User: A tryptophan sits among aliphatic side chains at the binding site of my target, a PAS fold-3 domain-containing protein. The binder is an antibody Fv.

Target: MNRVLNIRKVGFYCWDITNDRFYLDEICAEFFGISLKQAMQGISIFQMLEKVDIDHRNRVIETALLTLKAASFYDQEYAVRRSDGSILWVRTLGRYLVDEENIPFKRLGTMEEISPPDLRH

Starting binder: VH: EVQLVQSGAEVKKPGSSVKVSCKASGYAFDILTFSWVRQAPGQGLEWMGVIYVVFDYTNYAQKFQGRVTITADESTSTAYMELSSLRSEDTAVYYCARGGGLSVTGLAYWGQGTLVTVSS VL: NFMLTQPHSVSESPGKTVTISCTRSSGNIGDGPVQWYQQRPGSAPTTVIYENTKRPSGVPDRFSGSIDSSSNSASLTISGLKTEDEADYYCQSYDNKSKKTVFGGGTKLTVL

Co-folded model of the target and the binder:
Amino acid sequence: MNRVLNIRKVGFYCWDITNDRFYLDEICAEFFGISLKQAMQGISIFQMLEKVDIDHRNRVIETALLTLKAASFYDQEYAVRRSDGSILWVRTLGRYLVDEENIPFKRLGTMEEISPPDLRH
Amino acid sequence: EVQLVQSGAEVKKPGSSVKVSCKASGYAFDILTFSWVRQAPGQGLEWMGVIYVVFDYTNYAQKFQGRVTITADESTSTAYMELSSLRSEDTAVYYCARGGGLSVTGLAYWGQGTLVTVSS
Amino acid sequence: NFMLTQPHSVSESPGKTVTISCTRSSGNIGDGPVQWYQQRPGSAPTTVIYENTKRPSGVPDRFSGSIDSSSNSASLTISGLKTEDEADYYCQSYDNKSKKTVFGGGTKLTVL
């Protein structure tokens, strides 16, 4: 008997900050329209930001900067623009690991598909 | 299109200082890291130091500790390297270089180089 | 800090294969990712290999990189040598403990 739970689409990611490489699991890669090969080789923060809807990029960058400076919890909702023109909303959560000088070197977290935050658009 | 455009060549006297600029194109300057690397004529690449703009954190090669200052100006998207107490052996091409974002482990993009000549 | 040692020069004929070594003096070669840069006279360096084995877009697949833990070294291999490959080649790694970048001394490749 197979007890596979019907898990909502939640993926895991690791941002290796020292090397600036986002490693995405299969679920996160699907959200961003990134091949599994690219996701496992790692992509830069700029390559990730290119996938974020242009109207959300400044906020996503600014929050990344603020959370990096404070090593604080990351929690952002944003739209991803895929190559076929489709829009997918994601919520990204993450925690930083810091070295002995309190410099962040890694962010670990999850991404999940969400409904648009304001359905009254 | 990431480009690093450096200030022009300089001729300096021994004992003076030089400040080389490196202007980055594109957005998100604060997320970048910048290294400075020099190359004396006929010689190899010599790492001088790095700045993480977001952390305002610098680290210098021991050889240059006390003589080099690396800074960044977010409002102009420009990194700077200042080398003081110049000697003739400081004659070199000075490069700025950066990784692909926050990366400090590799230097994906290089400026065109700035020749600094120190002569008496 | 550790040092990275390269041969001063290597030479080989067009169409042949050359390997340039980069030996780490202390610690493990695998502790930091290794980059390889090509520099032609009068030009800034450009990346031909990053993170030990990866090629940037536009770099021919005849360029390859590897690391070898038993010899504590990295290697750049260029097959099918062309005269345009004549340049200086530098390996580079990063010391996570001191947060410093380390370059090899450079290798002049001559294509006869």

Model: Every structure and outcome here comes from modelling the complex, with nothing measured. H: and L: mark the binder's heavy and light chains, each numbered sequentially, and unprefixed residues belong to the target. Each step edits the parent, the best design so far.

User: Should H:F55N bind worse than the parent?

Model: Yes, it is predicted to bind worse. In CDR-H2, the phenylalanine rests against L68, I103 and P104. Asparagine trades that packing for a hydrogen bond to the E101 backbone, apparently a poor exchange on a nonpolar patch. CDR-H1 also loses contacts, although H:E74 gains a salt bridge with K69.

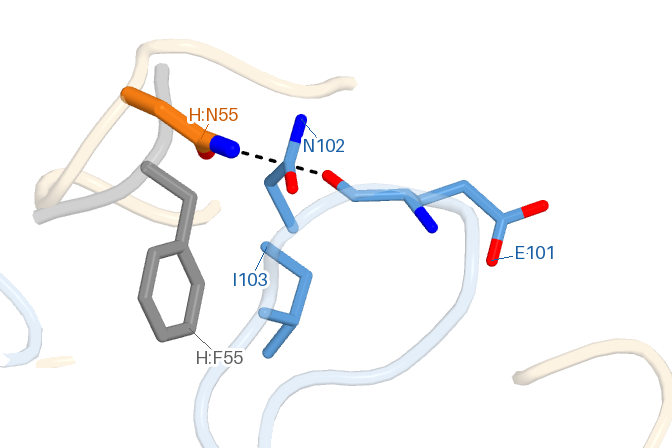
H:F55N near E101, N102 and I103, with the parent overlaid on the new pose, the old side chain gray, the new orange and target residues blue. The close-ups each come from a single predicted structure, whose polar contacts are dashed; the discussion ignores those that don't recur across predictions.

User: Would L:Y94L strengthen the binder's grip?

Model: No, the predicted grip is far weaker. This CDR-L3 tyrosine only grazes T18, and the variant cannot be placed reliably, so contacts don't explain the loss. The ring may support the neighbouring loops.

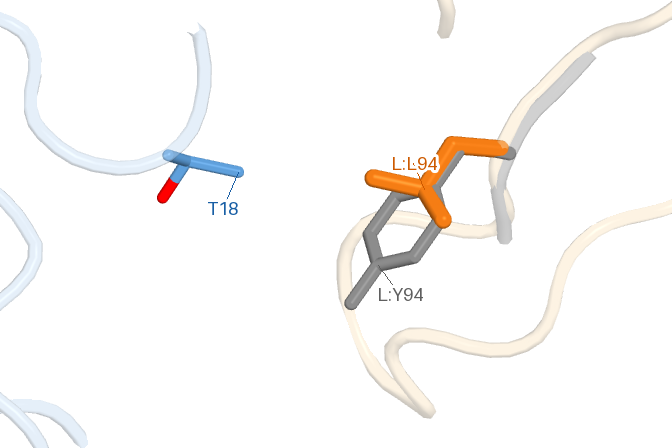
L:Y94L beside T18, overlaid on the parent's pose.

User: Would H:I31F count as affinity-maturing?

Model: Yes, predicted affinity improves, and this becomes the parent. In CDR-H1, isoleucine touches I45 and L65. Phenylalanine keeps both and reaches F46, L49, I61, A64 and L68, suggesting that it better fills a hydrophobic pocket between helices.

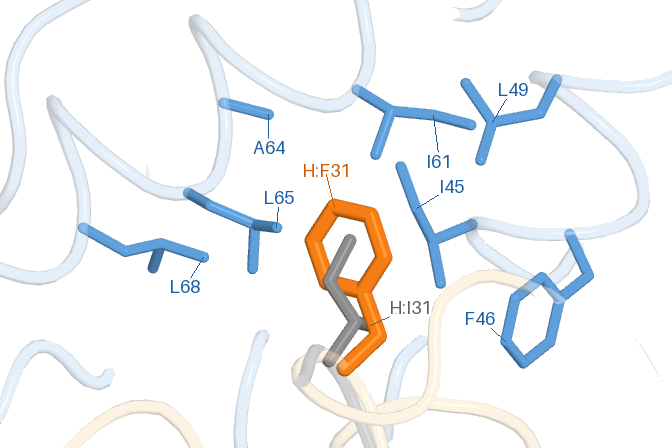
H:I31F among I45, F46, L49, I61, A64, L65 and L68.

User: Should H:S103N bind worse?

Model: No, predicted binding is about the same, so the parent stays. Both side chains lie against N19 from CDR-H3. Asparagine adds a hydrogen bond to its backbone, perhaps only replacing one with water.

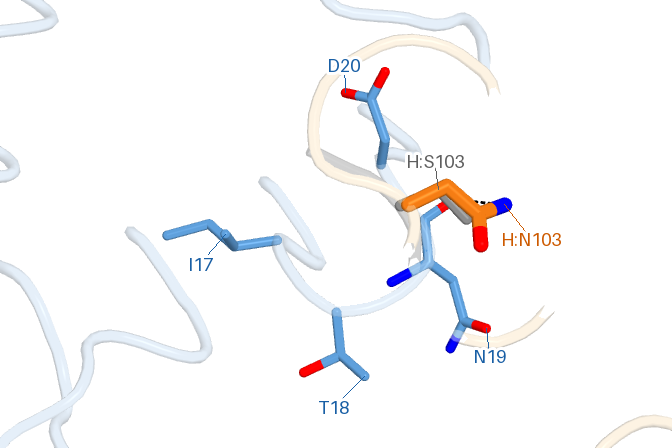
H:S103N beside I17, T18, N19 and D20.

User: Would H:A28M with H:S103W tighten the grip?

Model: No, the modelled grip weakens sharply. In CDR-H1, methionine extends alanine's F46 contact to L49 and I61, while tryptophan lies on N19 as serine does. Meanwhile H:F31 loses L49 and H:L102 loses L68. The added bulk may displace useful packing, but neither edit can be blamed alone.

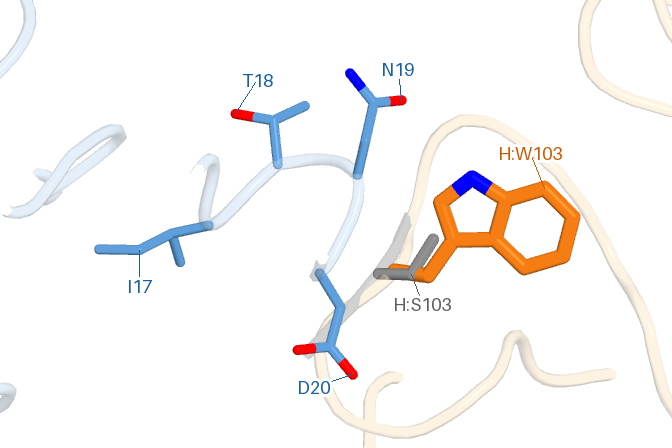
H:S103W beside I17, T18, N19 and D20.

User: Would H:L102Y mature affinity?

Model: No, computed affinity falls steeply. This CDR-H3 leucine nestles against W15, I17 and L68. Tyrosine adds packing and a backbone hydrogen bond with D20 but loses W15, the site's tryptophan. Its rigid ring probably fits this space poorly.

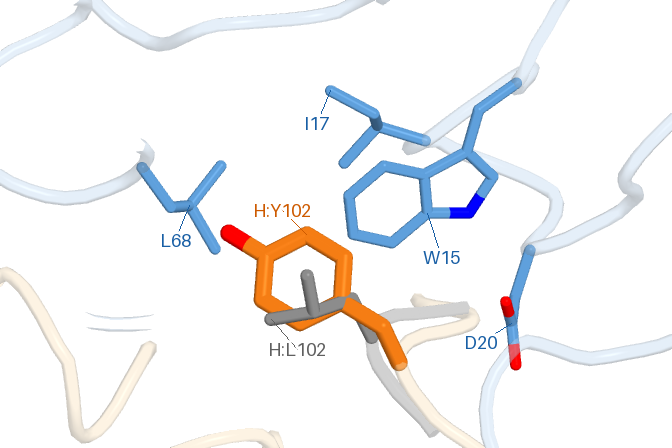
H:L102Y among W15, I17, D20 and L68.

User: Should H:V54Q with H:L102K bind worse than the parent?

Model: Yes, far worse in the prediction. In the parent, the CDR-H2 valine meets L65 and K69, and the leucine meets W15, I17 and L68. The variant has no dependable pose, so its contacts are unknown. Burying an amide or a charge could be costly, though the edits' effects aren't separable.

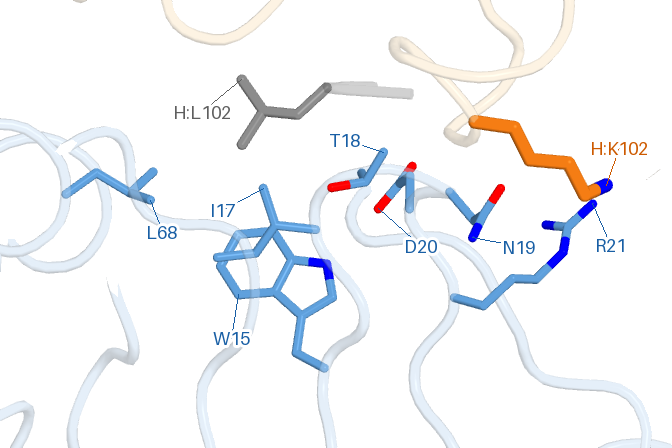
H:L102K overlaid on the parent's pose, near W15, I17, D20 and L68.

User: Would L:Y50E strengthen the grip?

Model: No, modelled binding stays roughly where it is, and the parent stands. Tyrosine and glutamate alike only brush R21 from this framework position, so the opposite charges form no salt bridge.

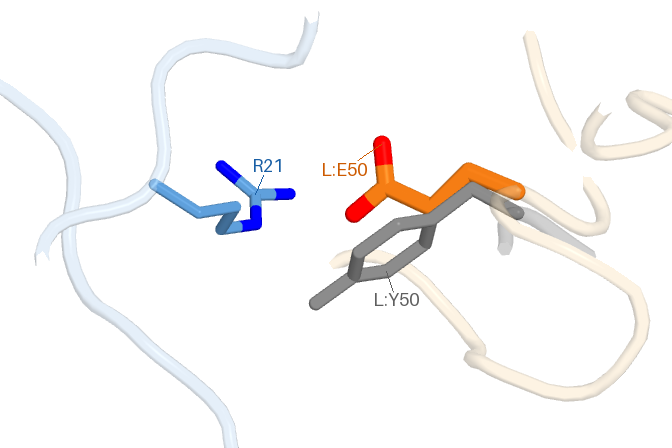
L:Y50E near R21.

User: Is H:L102M an affinity-maturing edit?

Model: Yes, predicted affinity rises, and the edit carries forward. Methionine keeps leucine's contacts with W15, I17 and L68, adding packing and a backbone hydrogen bond with D20. Tyrosine gains those too, so the advantage plausibly lies in a flexible, nonpolar chain that reaches D20 without giving up W15.

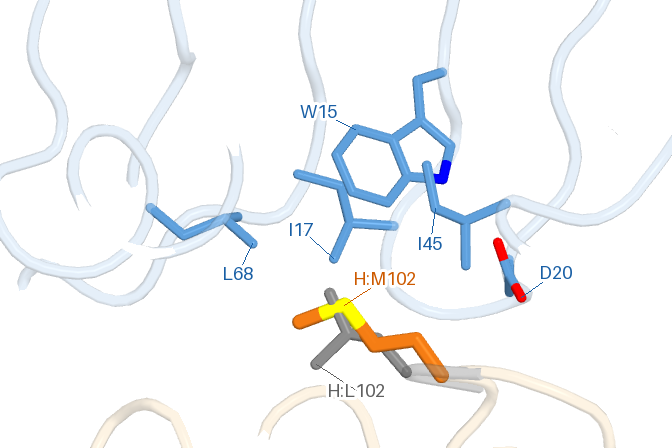
H:L102M among W15, I17, D20, I45 and L68.

User: Should H:Y52R with L:N96Y bind worse?

Model: No, the pair is expected to bind better, and both join the parent. In CDR-L3, asparagine hardly reaches T18, whereas tyrosine lies against it and hydrogen-bonds to N19. In CDR-H2, the old tyrosine skims I103, and arginine skims I17, T18 and I103. Elsewhere, H:Y27, H:A28 and H:V54 gain packing. L:Y96 has the clearer new contacts, but either edit could be responsible.

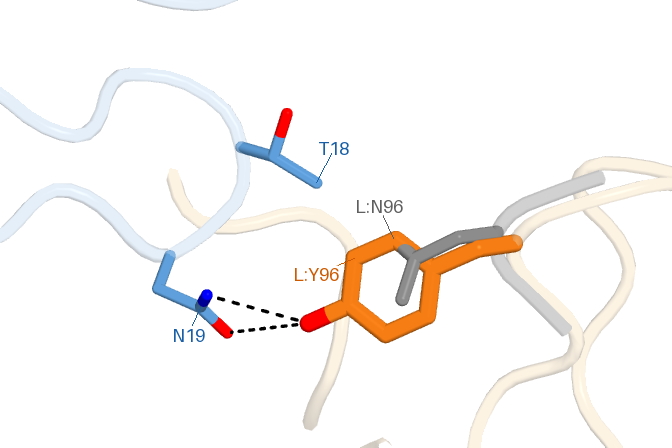
L:N96Y beside T18 and N19.

User: Would H:G100K firm up the grip?

Model: No, predicted binding hardly moves, so glycine stays. This CDR-H3 position is only marginally in touch with D20, and lysine gains no salt bridge there.

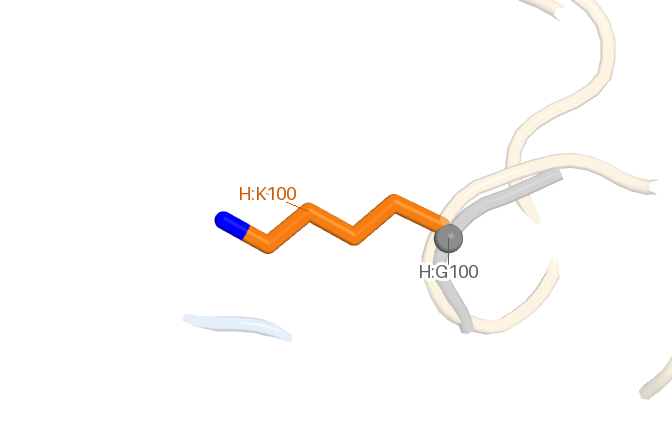
H:G100K, with no target residue close enough to draw.

User: Would H:G100E mature affinity?

Model: No, computed affinity stays flat, and the parent is unchanged. Glutamate, like glycine, scarcely meets D20. With either charge tolerated, the side chain probably points away from the target.

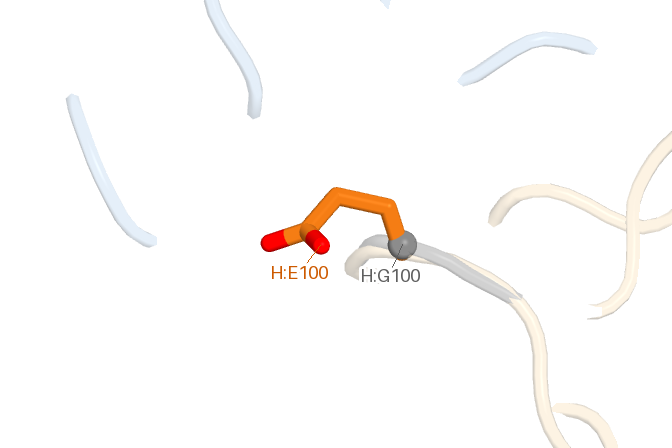
H:G100E, with no target residue within drawing range.

User: Should H:F55R bind worse than the parent?

Model: Yes, it is predicted to bind much worse. Arginine still lies against I103 and P104 and hydrogen-bonds to the backbones of L68, K69 and N102, but phenylalanine's packing against L68 disappears, as do some contacts elsewhere. As with asparagine, polar bonds seem unable to replace the ring.

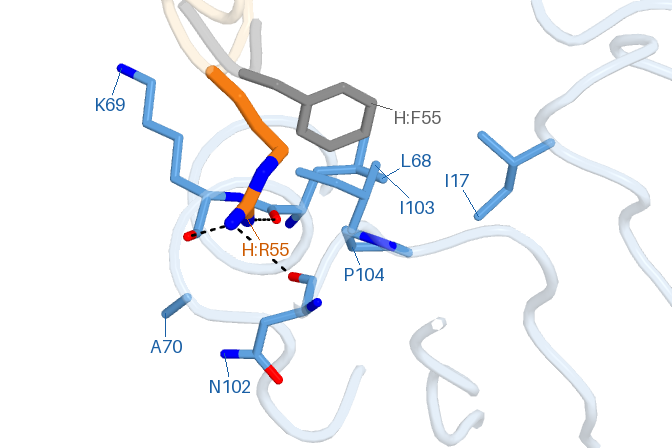
H:F55R among L68, K69, N102, I103 and P104.

User: Would L:K54S strengthen the grip?

Model: No, expected binding is much the same, so lysine stays. This CDR-L2 lysine sits near the likewise positive R21, while serine makes no consistent contact. Any repulsion relieved is presumably small.

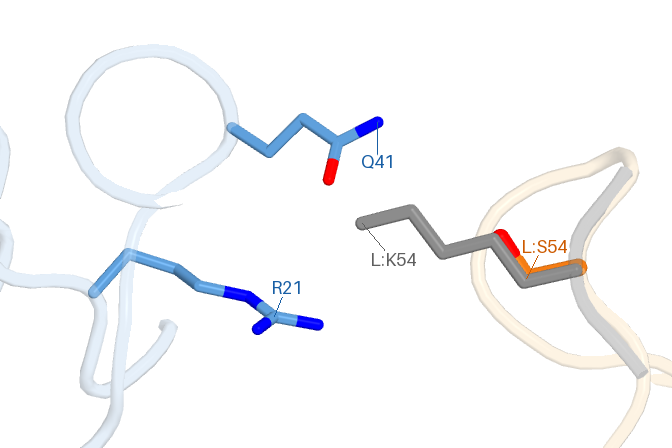
L:K54S near R21 and Q41.

User: Would H:D30Q count as affinity-maturing?

Model: No, predicted affinity is level, and the edit is not kept. In CDR-H1, glutamine retains aspartate's contact with L65 and adds a hydrogen bond to K69, perhaps too exposed to matter.

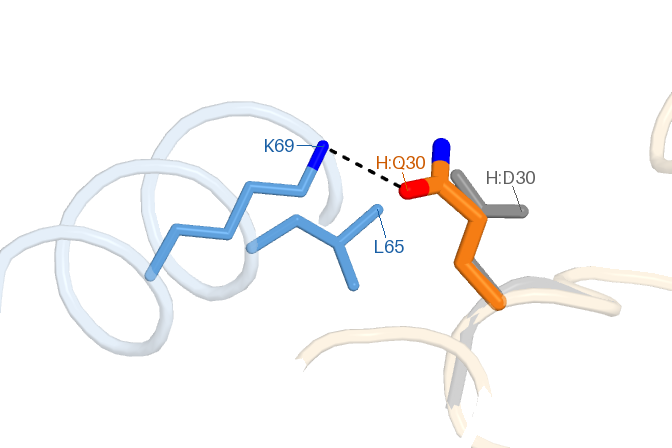
H:D30Q beside L65 and K69.

User: Should L:P33A bind worse?

Model: No, it is predicted to bind about as well, and the parent stays. The CDR-L1 proline only grazes N19, and alanine has no lasting contact, so there seems little to lose.

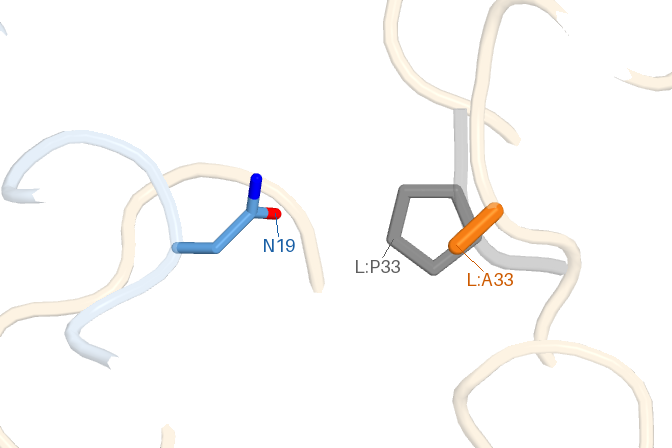
L:P33A near N19.

User: Which design is best overall?

Model: The one carrying H:I31F, H:Y52R, H:L102M and L:N96Y. It is predicted to bind far better than the start, with a confidently modelled interface.

Final binder: VH: EVQLVQSGAEVKKPGSSVKVSCKASGYAFDFLTFSWVRQAPGQGLEWMGVIRVVFDYTNYAQKFQGRVTITADESTSTAYMELSSLRSEDTAVYYCARGGGMSVTGLAYWGQGTLVTVSS VL: NFMLTQPHSVSESPGKTVTISCTRSSGNIGDGPVQWYQQRPGSAPTTVIYENTKRPSGVPDRFSGSIDSSSNSASLTISGLKTEDEADYYCQSYDYKSKKTVFGGGTKLTVL

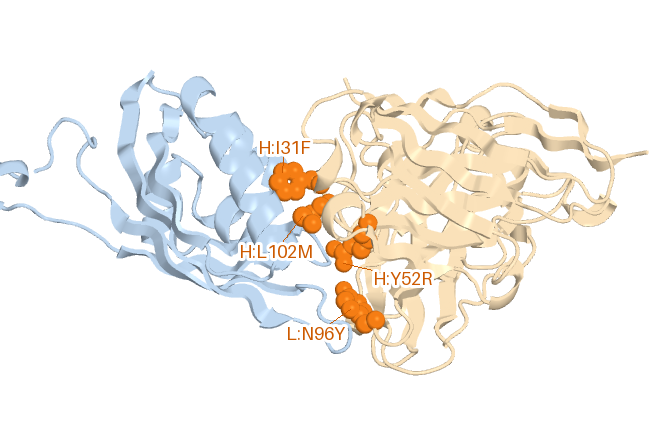
The final complex, with the target pale blue, the binder pale orange and side chains that differ from the start as orange spheres.

User: What does this target want from a binder?

Model: The predictions favor well-fitted hydrophobic side chains: phenylalanine at H:31 between the helices, phenylalanine at H:55 against L68, I103 and P104, and flexible methionine at H:102 against W15 and I17. Around these, H:V104, H:T105 and L:Y96 hydrogen-bond to the T18–N19 loop, with L:Y96 supported only as a pair with H:R52. L:E51 forms a salt bridge with R21, and L:K99 with D99 and E101, though no step tests them.

The predictions also favor keeping L:Y94 despite its slight contact. They disfavor polar replacements at H:55, tyrosine at H:102, added bulk at H:28 and H:103 together, and polar side chains at H:54 and H:102 together. Changing charges or adding a lone hydrogen bond at the rim leaves predicted binding about the same.